Biochemist: A helical leucine, ringed by nanobody side chains, sits at the heart of this site on UPF0102 protein SAMN05216289_12260 from Pseudomonadota.

The target sequence is: MRSTGALFEDIALAHAQRDGLQLIARNFNCRFGELDLVMRDRDVVVFLEVRYRRSQGFGGGLDSVSAAKRDRLSKAASLFLQANPALGRQPCRFDVMAIGGTPDSPSIDWRRNAFDTQ

The starting nanobody is: QVQLVESGGGLVQAGGSLRLSCAASGSVSGIEVVGWYRQAPGKERELVAAIIIETGLTYYADSVKGRFTISRDNAKNTVYLQMNSLKPEDTAVYYCAAQLEGEKELYWGQGTQVTVSS

Computed backbone of the complex, before any changes:
Amino acid sequence: MRSTGALFEDIALAHAQRDGLQLIARNFNCRFGELDLVMRDRDVVVFLEVRYRRSQGFGGGLDSVSAAKRDRLSKAASLFLQANPALGRQPCRFDVMAIGGTPDSPSIDWRRNAFDTQ
Amino acid sequence: QVQLVESGGGLVQAGGSLRLSCAASGSVSGIEVVGWYRQAPGKERELVAAIIIETGLTYYADSVKGRFTISRDNAKNTVYLQMNSLKPEDTAVYYCAAQLEGEKELYWGQGTQVTVSS
């Protein structure tokens, strides 16, 4: 079960596909948590975290993925790649797509390579 | 729990207009985002438009951008889809879906048929 709901995921998926990315998998669950969207950008496997920013007092979803969350995503990505050996030799990256904002400040904000796993 | 009832579908000539309504009842205060999906025979259900209830931010699929307008009337707990310049390719069953705060699954209406004749 994910912190971001299915409709926000559908918005993010459509946005990424418009930019040419292809869906590999969604909602991969494991003991470390869930990978929202796994996409392909040419030869790169992209783990795309979808966020909805509801509170004005939080930092943007792009800047506020906690160290604990990054660790869980990295571990989940490793399990995903082990379960999909054909993908395991390809480069990968982590992206964050933050959906939110105000009526006057549009806010689908896509940060490519949002964090390193090392 | 939330119930969604769509109305406003029907048969229309190409180039015409229809307005769909999605009336929500039940625990409506928790609704975060409402979307319109459509499904043509033999095709997968696709997101057409969405509106974030708190902010009024909208999303549109490329195939309908500029022709369809999603809007809300929070006093009536109703979301509308104004469909202009209709094309035969818009023929589908249109579904309203809502995502509630803290819930990952969507609530769906029963659907309303839109048929655009050439």

How do we judge its variants?

Structural biologist: Each is compared with the parent sequence, the best design so far. All structures and outcomes are computed predictions, not affinity measurements. Numbering is sequential along each chain, not by an antibody scheme.

Biochemist: What does L to W at position 106, in CDR3, do?

Structural biologist: It is computed to be strongly unfavorable. The leucine rests against target A6 and L7, whereas the tryptophan variant cannot be placed reliably. The larger ring may simply not fit.

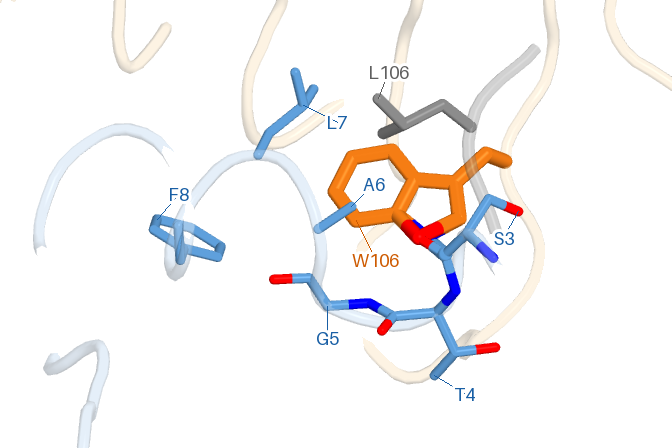
L to W at position 106 near target A6 and L7, with the old side chain gray, the new one orange and target residues blue. Only one of the repeated predictions is pictured each time, with dashes for its possible hydrogen bonds; a bond that most other predictions lack is treated as absent in the text.

Biochemist: And A to K at position 97, also in CDR3?

Structural biologist: That is computed to be unfavorable. Alanine only grazes target L7, while lysine forms a salt bridge with target D10. However, binder L47 and L106 lose their packing against L7, and binder K104 loses its backbone hydrogen bond to target A6. Accommodating lysine seems to disturb its neighbors.

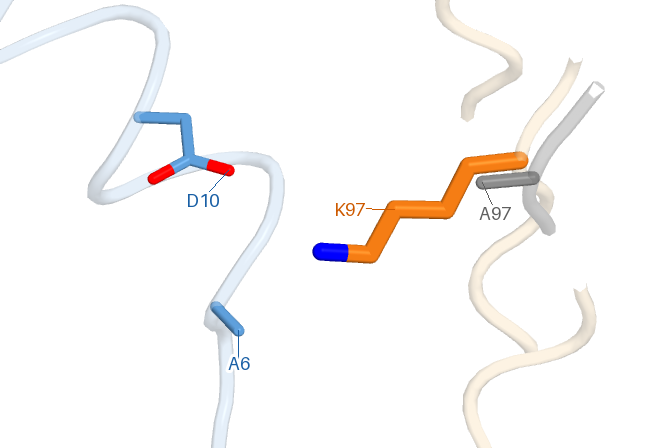
A to K at position 97, with target A6 and D10.

Biochemist: What about E to D at position 101 in that loop?

Structural biologist: The computed effect is neutral, so glutamate stays. Aspartate gives up packing against target R54 but retains the salt bridge, suggesting that the extra length matters little.

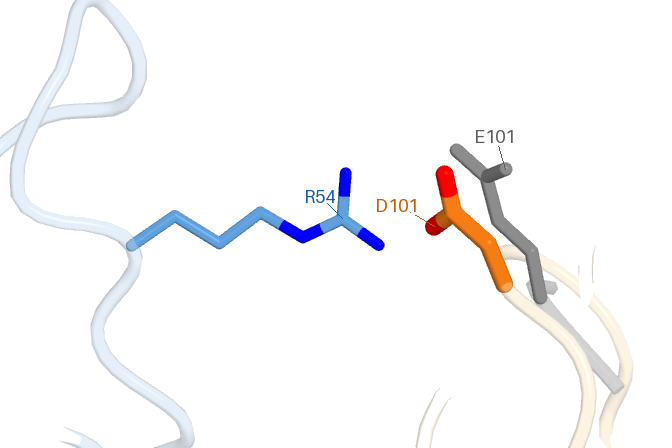
E to D at position 101, beside target R54.

Biochemist: In CDR1, how does E to R at position 32 fare?

Structural biologist: It too is computed to be neutral. Arginine keeps contact with target Y52 and adds F8, but replaces the salt bridge to target R54 with neighboring positive charges. Binder I52 also loses contact with target Y52. The new packing may offset those costs.

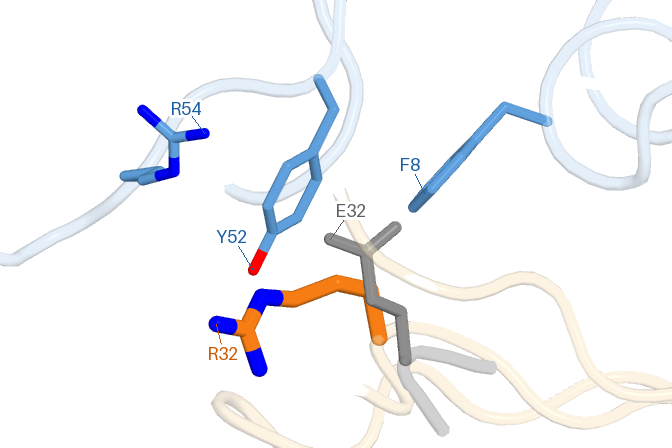
E to R at position 32, with target F8, Y52 and R54.

Biochemist: Back in CDR3, what of Q to Y at position 99?

Structural biologist: This variant is computed to be strongly unfavorable. Glutamine lies against target G5, L7 and F8 and hydrogen-bonds to the backbone of A6 and L7. Tyrosine yields no trustworthy arrangement of the complex, perhaps because its rigid ring crowds the helix.

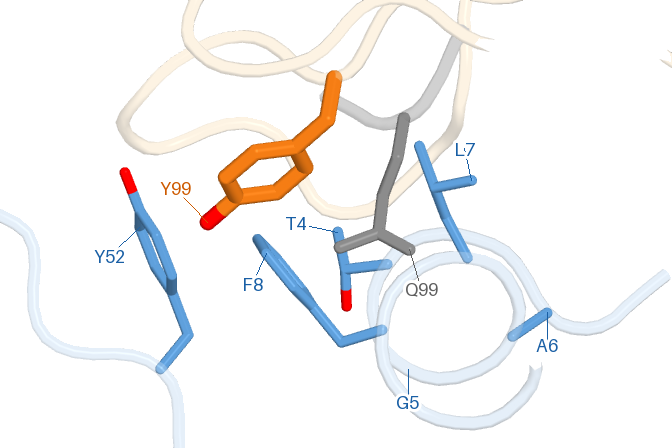
Q to Y at position 99, with target T4 through F8 and Y52.

Biochemist: And Q to N at position 99?

Structural biologist: That edit is computed to be favorable and enters the parent sequence. The shorter amide sheds packing against target L7 and F8 but preserves the G5 contact and backbone hydrogen bonds. Binder K104 gains a salt bridge to target E9 and a hydrogen bond to N27, so the loop may settle better.

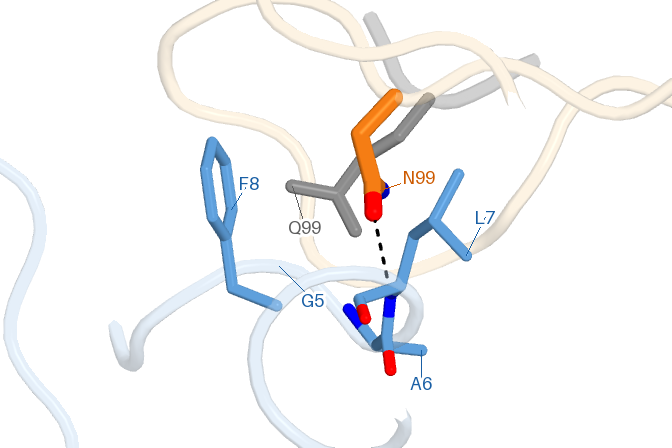
Q to N at position 99, with target G5 through F8.

Biochemist: What happens with K to R at position 104, further along CDR3?

Structural biologist: Essentially no change is computed, and lysine stays. Arginine retains the links to target A6, E9 and N27, trading a salt bridge with E34 for a hydrogen bond to the T4 backbone. Either long cation appears to suit this acidic patch.

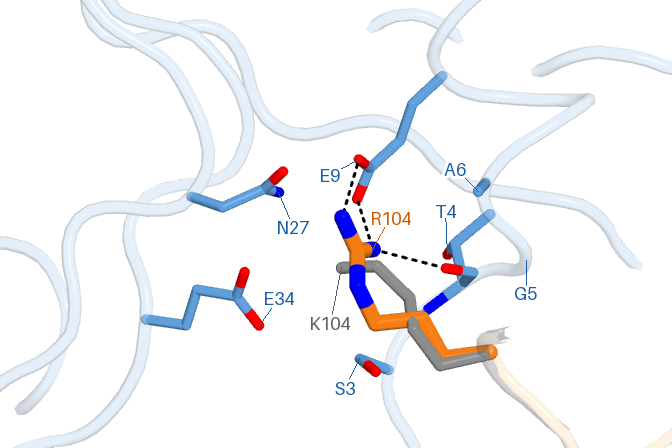
K to R at position 104, with target T4, A6, E9, N27 and E34.

Biochemist: How about N to S at position 99?

Structural biologist: Serine is computed to be unfavorable. It only brushes target G5 through F8, apparently too short to make asparagine's hydrogen bonds to the backbone.

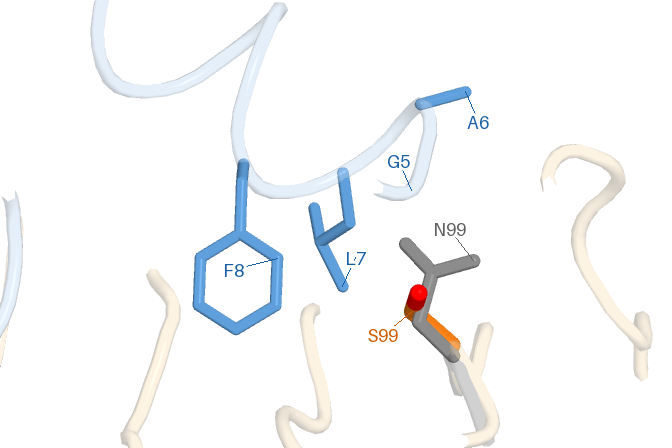
N to S at position 99, with target G5 through F8.

Biochemist: And K to T at position 104?

Structural biologist: The edit is computed to be unfavorable. Threonine touches target S3 and keeps the backbone bond to A6, but loses E9, E34 and N27. Since arginine is tolerated, reach and positive charge probably matter here.

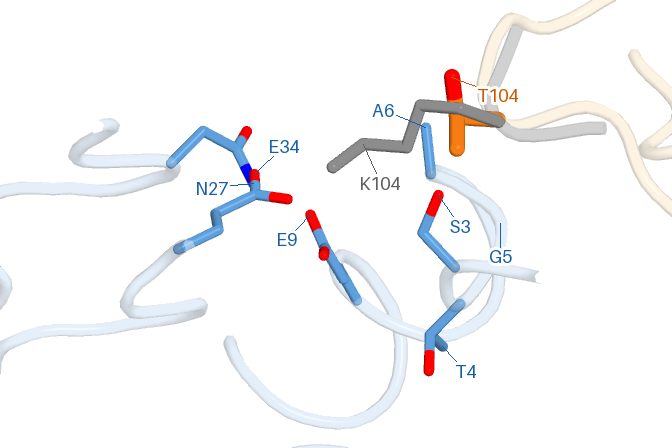
K to T at position 104, with target S3, A6, E9, N27 and E34.

Biochemist: What does N to M at position 99 give?

Structural biologist: A variant computed to be strongly unfavorable. Methionine contacts target G5, L7 and F8 without the hydrogen bonds. Elsewhere, binder L47, Y60 and K104 lose their links to target L7, R18 and E9, respectively. Nonpolar bulk seems a poor substitute for a polar anchor.

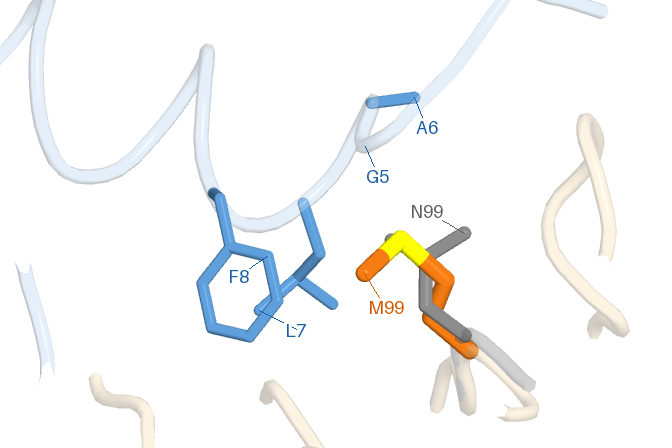
N to M at position 99, with target G5 through F8.

Biochemist: And N to D at position 99?

Structural biologist: Aspartate is computed to be unfavorable, so asparagine remains. The contacts don't readily explain this: aspartate keeps the hydrogen bonds and adds the target F8 backbone. Binder Y59 and K104 also gain hydrogen bonds, though binder E54 loses its bond to target S55. Partly burying a charge may be the cost.

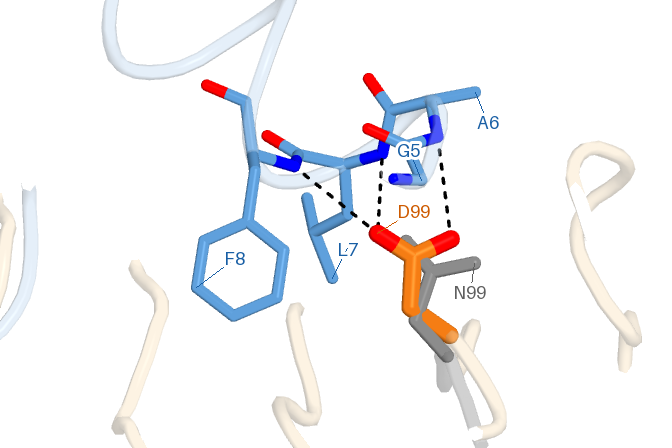
N to D at position 99, with target G5 through F8.

Biochemist: How does A to L at position 97 compare?

Structural biologist: It is computed to be neutral and is not kept. Like alanine, leucine scarcely reaches target L7. Binder T55 gains packing against target G100, while binder Y37 loses packing against target D10, possibly an even exchange.

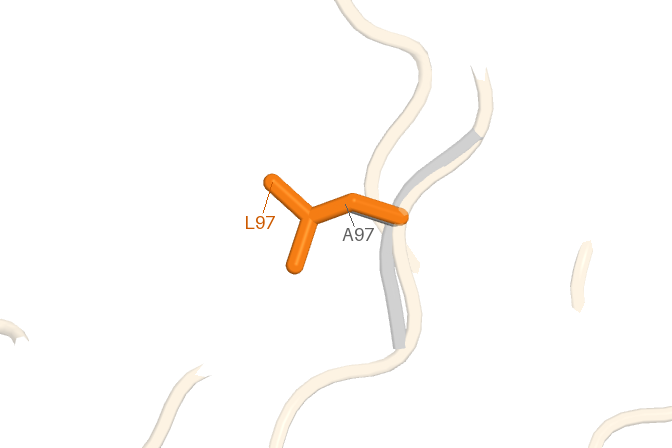
A to L at position 97, with no target residue close enough to be drawn.

Biochemist: In CDR2, what about L to F at position 57?

Structural biologist: Computed to be favorable, it joins N99 in the parent sequence. Leucine contacts target P106 and S107; phenylalanine also reaches G100 and I108, and binder T55 gains packing against G100. The broad ring probably covers this loop and strand surface more fully.

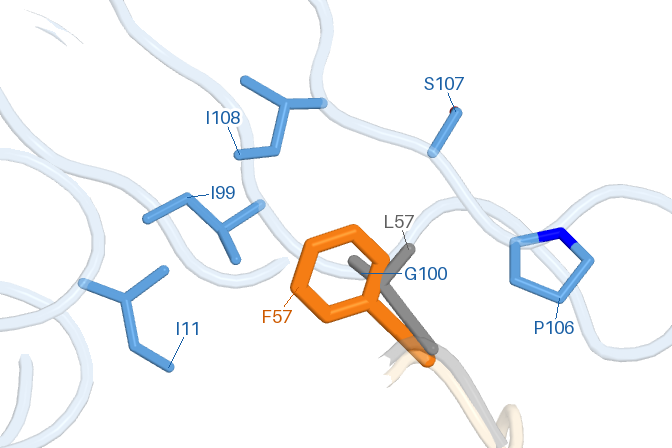
L to F at position 57, with target G100, P106, S107 and I108.

Biochemist: What follows from E to Y at position 32?

Structural biologist: That variant is computed to be unfavorable. In this parent sequence, glutamate forms a salt bridge with target R2, which tyrosine loses while still touching F8 and Y52. Binder I52 also parts from target I99, and binder T55 from target G100. Because arginine is neutral in the earlier background, these CDR2 losses may matter more than charge.

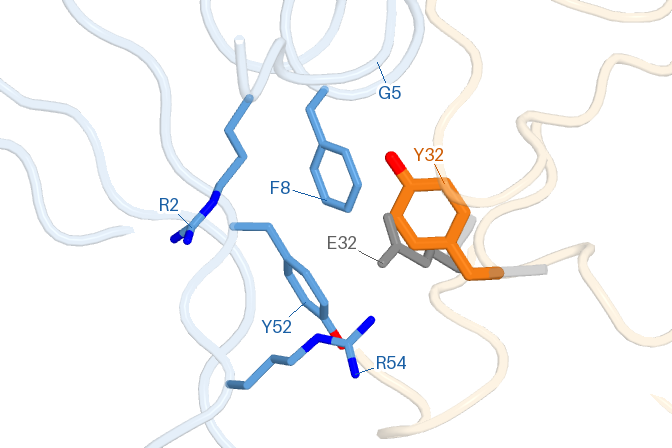
E to Y at position 32, with target R2, F8 and Y52.

Biochemist: And T to L at position 55, in CDR2?

Structural biologist: The result is computed to be about even, so threonine stays. Leucine still lies against target G100 and T102, but loses P103 and the hydrogen bond to the G100 backbone. Binder I52 and F57 lose some packing too. The contacts leave this tolerance unexplained.

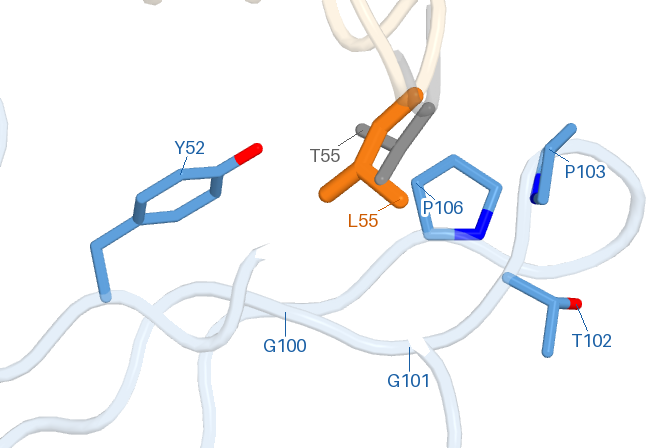
T to L at position 55, with target G100 through P103.

Biochemist: What about I to V at position 52, in the same loop?

Structural biologist: Valine is computed to be favorable and is kept. Isoleucine contacts target F8, Y52 and I99, whereas valine contacts Y52 and G100. Binder E101 also loses its salt bridge to target R54. A smaller side chain might ease the fit, but the contacts alone don't account for the gain.

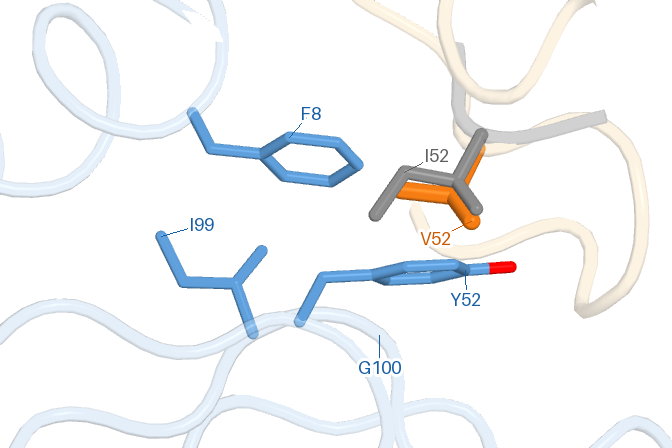
I to V at binder position 52, with target F8, Y52, I99 and G100.

Biochemist: Which design comes out best overall?

Structural biologist: The one combining Q to N at position 99, L to F at position 57 and I to V at position 52. It is computed to be far more favorable than the start, with a confidently predicted interface.

Its sequence is: QVQLVESGGGLVQAGGSLRLSCAASGSVSGIEVVGWYRQAPGKERELVAAIVIETGFTYYADSVKGRFTISRDNAKNTVYLQMNSLKPEDTAVYYCAANLEGEKELYWGQGTQVTVSS

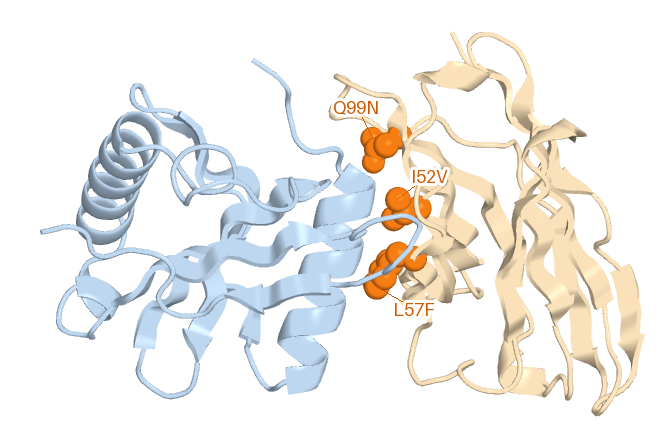
The whole final complex, with the target pale blue, the binder pale orange and side chains that differ from the start as orange spheres.

Biochemist: So what does this target want from a binder?

Structural biologist: The predictions favor a compact, neutral amide at binder position 99, bonding to the backbone of target A6 and L7, and a long cation at 104 near target E9. In CDR2, they favor an aromatic ring at 57 and a small branched hydrophobe at 52.

Binder V33, Y37, L47 and L106 surround target L7, binder A50 and Y59 cover target I11, and binder D62 pairs with target R18, although among these only position 106 is probed by an edit.

The predictions argue against tryptophan at 106, lysine at 97, tyrosine at 32, threonine at 104, and bulky, nonpolar, very short or acidic replacements at 99. They favor preserving the fit around target A6 and L7 over adding a contact that disturbs it.